The target was an ABM domain-containing protein from a Dehalococcoidia bacterium.

Target sequence: MPTTLWRLKVAADKQAEFERLTSQLVRDVAENEPESIFEYRRGVEDPLTYVLFLSFDDEQAFQRYSTADYHTGASGQIMECLAEAPVPDELERF

Starting nanobody binder, numbered sequentially along the chain: QVQLQESGGGLVQPGGSLRLSCAASGTTYKILLLGWYRQAPGKERELVASITRNGLINYAESVEGRFTISRDNVKNTLYLQMNSLKPEDTAMYYCRDIIFGSWGQGTQVTVSS

All structures and all gains, losses and ties in binding were computed rather than measured.

## Step 1: L56M + N58L

In the binder's CDR2, L56 lay along the target's L82–A85 loop, and N58 hydrogen-bonded to the backbone of A85. With L56M + N58L, the predicted complex strengthened, and both mutations were carried forward.

M56 kept most of the loop contacts, while L58 gave up the hydrogen bond and settled against target V87. A flexible methionine and a new hydrophobic pairing may have outweighed that bond, though their contributions could not be separated.

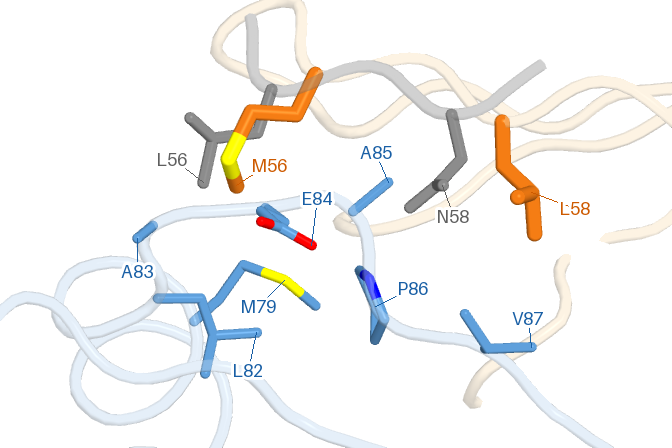
L56M + N58L beside target L82–V87, with old side chains in gray, new ones in orange and target residues in blue. Here and below, any dashes link polar atoms that lie close in one sampled model; the description keeps to bonds found in a majority of the models.

## Step 2: I98S + F100L

In CDR3, binder I98 rested on target W6, and F100 met the helical residues S66, H71 and T72. I98S + F100L was expected to lower affinity sharply and was dropped.

The variant could not be placed reliably on the target. Small, polar serine may have left the tryptophan poorly covered.

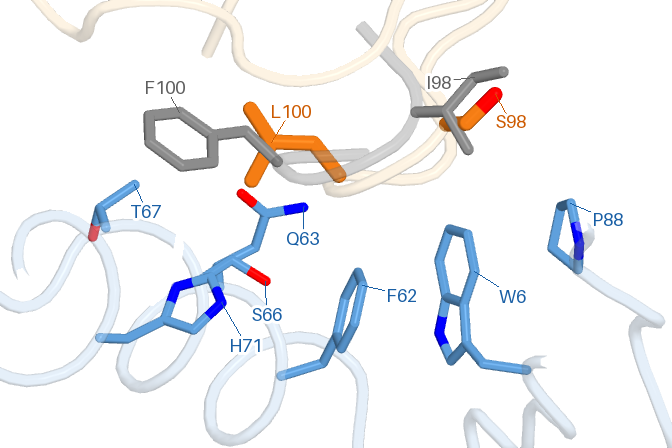
I98S + F100L with target W6, S66 and H71.

## Step 3: L32A + L58F

Binder L32, in CDR1, sat against target S75 and G76, while L58 touched V87. For L32A + L58F, predicted affinity fell far below that of the best design so far.

No dependable binding arrangement emerged. Alanine may have been too short to reach the helix, but the phenylalanine could equally have been responsible.

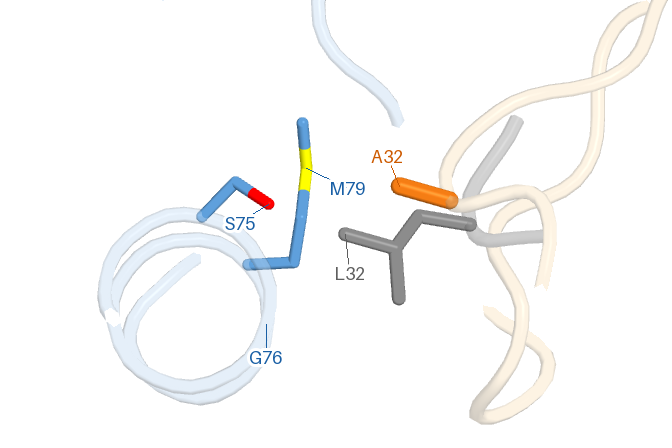
L32A beside target S75, G76 and M79.

## Step 4: F100W + G101V

Binder F100 contacted target S66, H71 and T72, and its neighbour G101 only grazed F62. Following F100W + G101V, the binder was predicted to hold the target much less tightly.

Its position became uncertain. A larger ring next to a branched, less flexible residue could have strained CDR3.

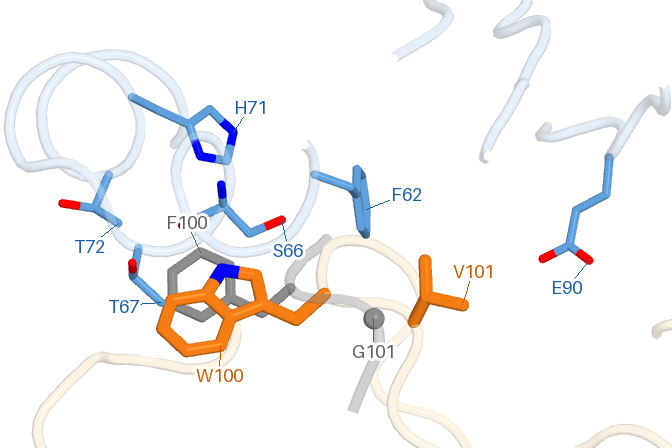
F100W + G101V near target F62, S66, H71 and T72.

## Step 5: L33P + I98Y

Binder L33, in CDR1, touched target W6 and P86, and I98 also leaned on W6. With L33P + I98Y, computed binding went down steeply.

No trustworthy complex was obtained. Both mutations altered the cover over W6, and proline, which restricts the backbone and lacks an amide hydrogen, may also have distorted CDR1.

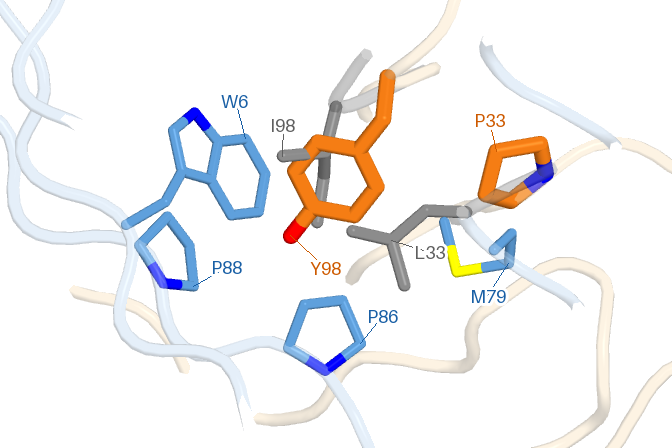
L33P + I98Y laid onto the earlier design's pose, with target W6, P86 and P88.

## Step 6: L33V + L58F

Binder L33 spanned target W6 and P86, while L58 rested on V87. Compared with the best design so far, L33V + L58F was computed to be strongly negative for binding.

The binder's placement was again unresolved. Valine may have lacked leucine's reach, although L58F, shared with step 3, was also a suspect.

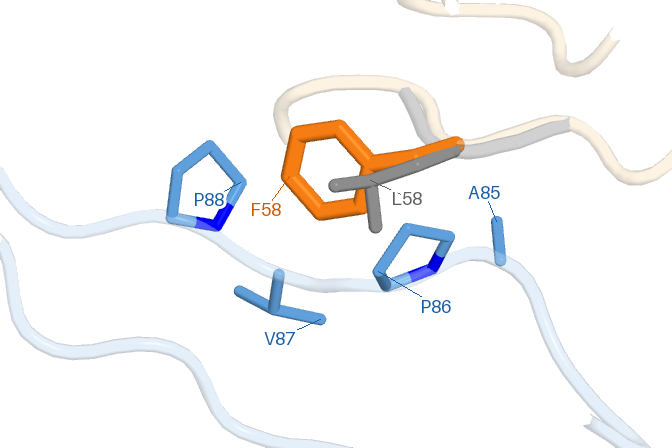
L58F laid onto the earlier design's pose, beside target A85–P88.

## Step 7: L58W + F100S

Binder L58 touched target V87, and F100 covered S66, H71 and T72. With L58W + F100S, the modelled complex stayed about as strong as before, and neither mutation was kept.

W58 still met V87, but S100 merely brushed target Q63. Binder M56 lost L82 and A85, and framework L47 lost P88. The contacts did not explain the tie, which suggested that position 58 could accept bulk and position 100 did not require a ring.

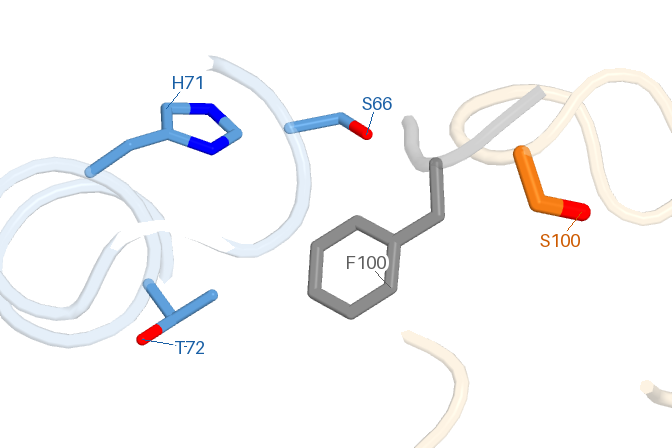
F100S beside target S66, H71 and T72.

## Step 8: M56I + G101S

Binder M56 lay against target L82, E84 and A85, while G101 had slight contact with F62. M56I + G101S was expected to reduce affinity greatly.

I56 exchanged A85 for target E80, and S101 hydrogen-bonded to E90. Binder L58 slid from V87 to A85, L47 left P88, and L32 and N54 picked up M79 and E80, respectively. The new contacts apparently failed to compensate for a weaker hold on the target's V87–P88 strand.

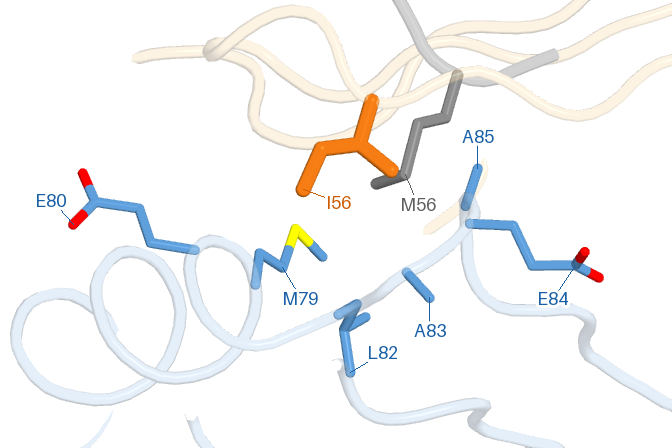
M56I beside target M79–A85.

## Step 9: N54R + M56F

In CDR2, binder N54 had no consistent partner, whereas M56 touched target L82, E84 and A85. For N54R + M56F, modelled affinity decreased heavily against the best design so far.

The binder adopted another orientation, with R54 against target E90 and F56 against E59. A rigid ring may have suited the loop poorly, or arginine may have favored another acidic patch.

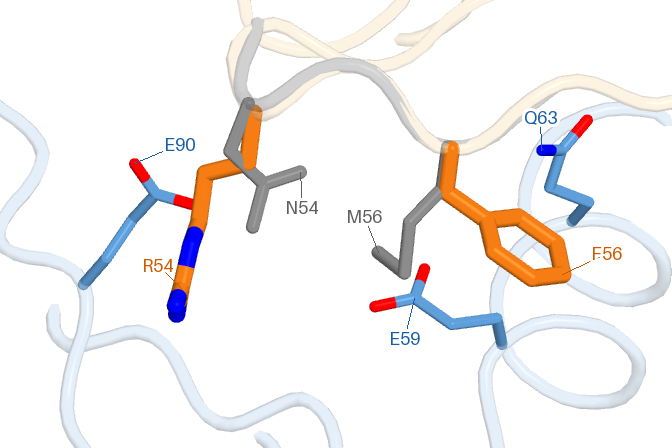
N54R + M56F with target E59, Q63 and E90, the old binder laid onto the new pose.

## Step 10: M56K + F100R

Binder M56 met target L82, E84 and A85, and F100 met S66, H71 and T72. After M56K + F100R, the binder was predicted to bind less tightly.

K56 hydrogen-bonded to the L82 backbone and touched E84 without forming a salt bridge, while R100 retained only S66. Binder L47 lost P88, though L32 gained M79 and N54 gained E80. Partly burying new charges without pairing them may have been costly.

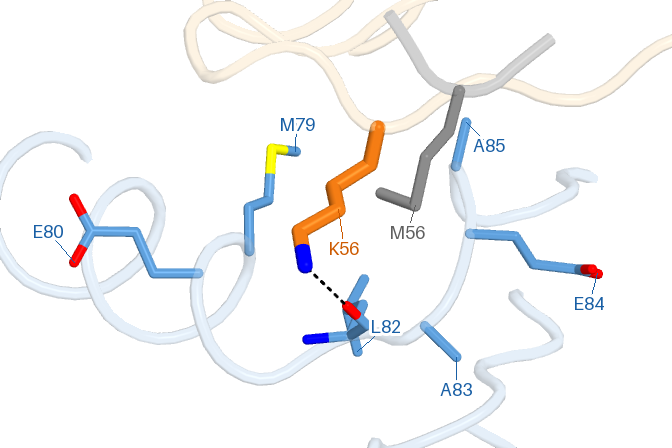
M56K beside target M79–A85.

## Step 11: L32Q + F100L

Binder L32 rested on target S75 and G76, and F100 on S66, H71 and T72. With L32Q + F100L, predicted binding went up, making this the best design so far.

Q32 stayed against G76. L100 touched S66 and T67, and its backbone hydrogen-bonded to S66. The smaller side chain may have let CDR3 approach the helix, while glutamine plausibly suited a partly exposed site. In hindsight, I98S became the likelier cause of the loss in step 2.

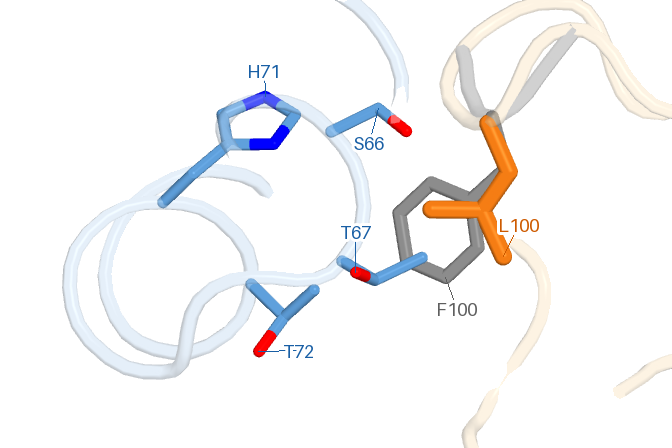
F100L beside target S66, T67, H71 and T72.

## Step 12: L58R + I99F

Binder L58 touched target V87, and I99, in CDR3, touched W6 and M79. Against the best design so far, L58R + I99F was computed to be negative for binding.

R58 formed a salt bridge with E84 and a hydrogen bond to the A85 backbone, while F99 added S75 and P86. Binder T52 gained M79 and A85, but L47 lost P88 and L100 lost its bond to S66. The added contacts may have come at the expense of fit elsewhere.

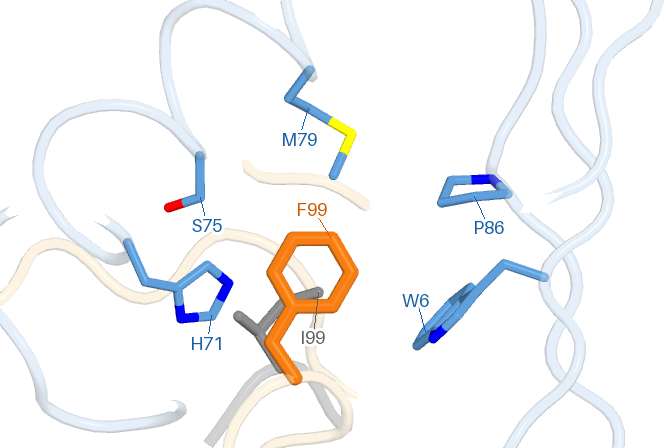
I99F among target W6, S75, M79 and P86.

## Step 13: Q32E + L100R

Binder Q32 touched target G76, while L100 lay on S66 and T67 with a backbone hydrogen bond to S66. With Q32E + L100R, the predicted complex remained about as stable, and the pair was not adopted.

E32 still met G76. R100 touched T72 and bonded through its backbone to Q63 and S66. Both sites seemed to tolerate charge, perhaps because the side-chain tips could reach water.

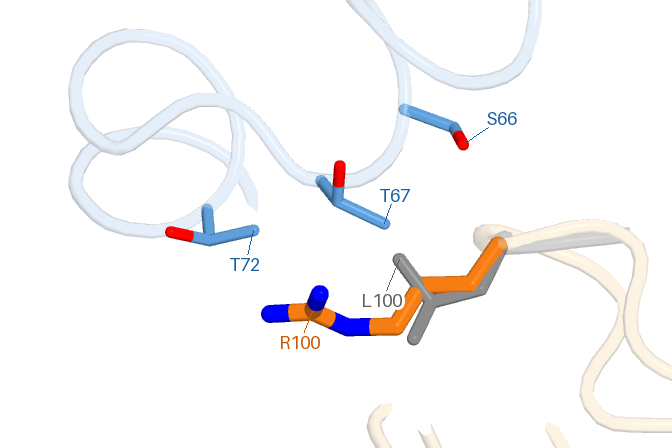
L100R beside target S66, T67 and T72.

## Step 14: Q32V + M56H

Binder Q32 contacted target G76, and M56 ran along L82–A85. Q32V + M56H was expected to weaken affinity severely.

The variant had no reliable docking position. Short, branched valine may have fitted the helix poorly, or histidine's polar ring may have been unable to follow the loop as methionine did.

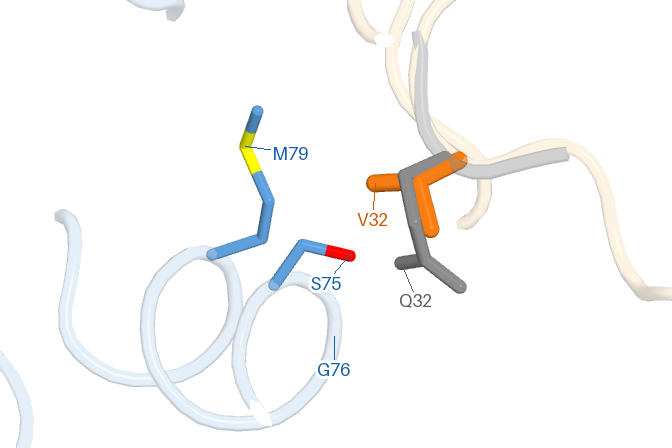
Q32V laid onto the earlier design's pose, beside target S75, G76 and M79.

## Step 15: L58V + R96N

Binder L58 touched target V87, and R96, in CDR3, formed a salt bridge with E90. For L58V + R96N, computed affinity dropped far below that of the best design so far.

The complex could not be modelled with confidence. Short, neutral asparagine could not reproduce the salt bridge, a plausible cause, although shortening residue 58 may have contributed.

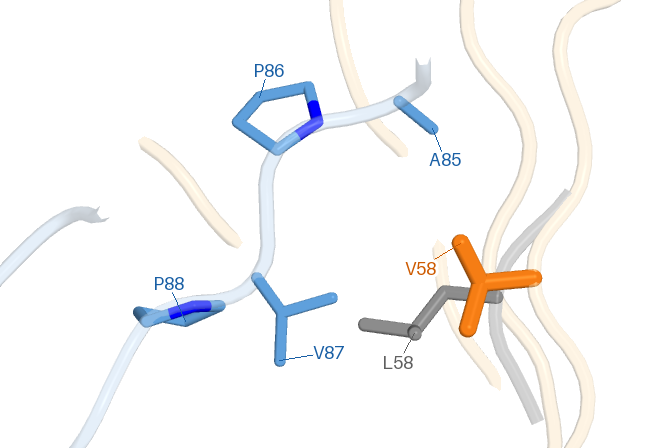
L58V beside target A85–P88.

## Step 16: M56Y + I99F

Binder M56 covered target L82–A85, while I99 touched W6 and M79. Following M56Y + I99F, the binder was predicted to bind far more loosely.

The binder shifted, leaving Y56 without a stable partner and F99 with only M79, while L100 came away from S66. As in steps 9 and 14, a ring at position 56 may have disrupted the fit, though I99F had also accompanied an earlier loss.

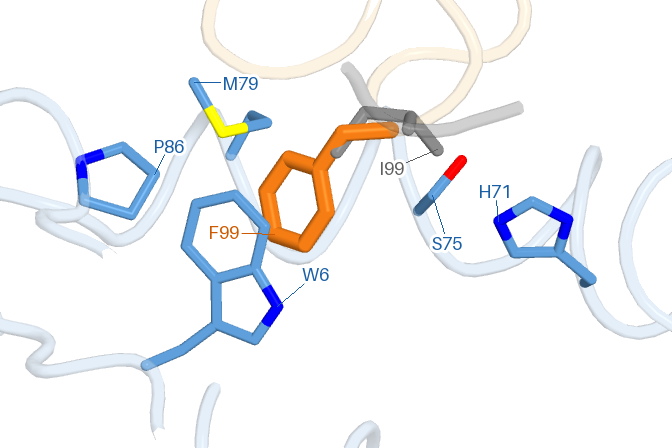
I99F with target W6, S75, M79 and P86.

## Step 17: I98F + G101N

Binder I98 leaned on target W6, and G101 scarcely reached F62. With I98F + G101N, predicted binding rose substantially, and both mutations were carried forward.

F98 stayed on W6. N101 lay against F62 and hydrogen-bonded to Q63 through both its backbone and its side chain. Binder I99 moved from W6 and M79 to T72 and S75, T52 gained M79, and L100 lost its bond to S66. Aromatic contact and a new polar anchor probably reseated CDR3, though neither mutation was tested alone.

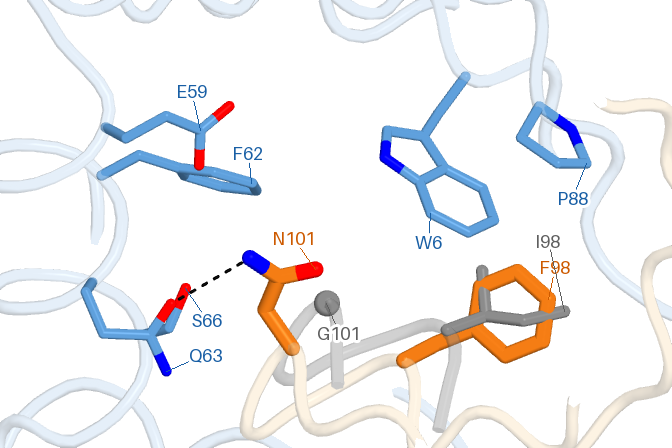
I98F + G101N with target W6, F62 and Q63.

## Step 18: L33T + I57P

Binder L33 now touched target W6, M79 and P86, while I57, in CDR2, only skimmed A85. Relative to the best design so far, L33T + I57P was computed to be very unfavorable for binding.

T33 made only faint contact with M79 and P86, and P57 with A85. The binder moved, separating I99 from T72 and breaking hydrogen bonds from L100 and N101 to Q63. Threonine was probably too small and polar for the hydrophobic patch, and proline may have distorted CDR2.

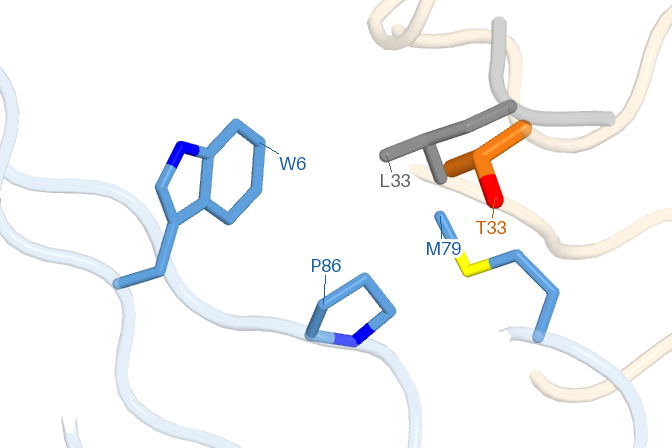
L33T beside target W6, M79 and P86.

## Step 19: L33D + L100F

Binder L33 rested on target W6, M79 and P86, while L100 touched T67 and bonded through its backbone to Q63. With L33D + L100F, the predicted complex weakened greatly.

The binder slipped, leaving D33 without a lasting contact and F100 against M79. Binder Q32, L47 and T52 lost G76, P88 and M79, respectively. Since earlier designs accommodated F100, placing a charge against the hydrophobic patch was the likelier problem.

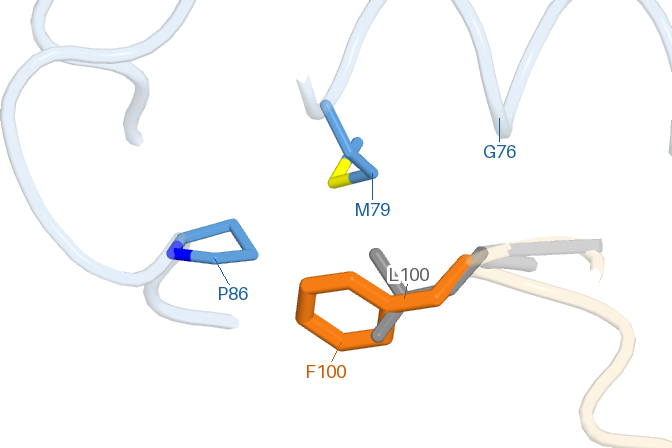
L100F with target G76, M79 and P86, the old binder laid onto the new pose.

## The final design

The best design overall came from step 17 and carried L32Q + L56M + N58L + I98F + F100L + G101N. Its interface was modelled with confidence, and it was predicted to bind far better than the starting nanobody.

Final sequence: QVQLQESGGGLVQPGGSLRLSCAASGTTYKIQLLGWYRQAPGKERELVASITRNGMILYAESVEGRFTISRDNVKNTLYLQMNSLKPEDTAMYYCRDFILNSWGQGTQVTVSS

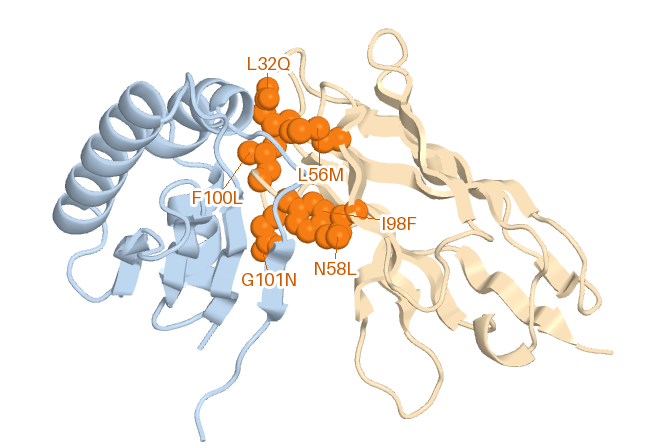
The whole final complex, with the target in pale blue, the binder in pale orange and side chains that differ from the start as orange spheres.

The predictions favored hydrophobic cover for target W6, M79 and P86, supplied by binder L33 and F98 with help from T52. Along the target's L82–P88 stretch, they favored flexible methionine at binder position 56, leucine at 58 against V87, and framework L47 against P88. Binder R96 supplied the salt bridge to target E90.

On the target's helices, the predictions favored asparagine at binder position 101 to pair with Q63, and isoleucine at 99 against H71, T72 and S75. Positions 32 and 100 seemed more permissive, with glutamine and leucine in the best combination.

Because mutations came in pairs, the cautions remained inferences. The predictions argued against shorter or polar replacements for binder L33, serine at 98, rings at 56, short side chains at 32, phenylalanine at 99 and removal of R96. They also gave little reason to add a hydrogen bond or salt bridge at the cost of the existing fit.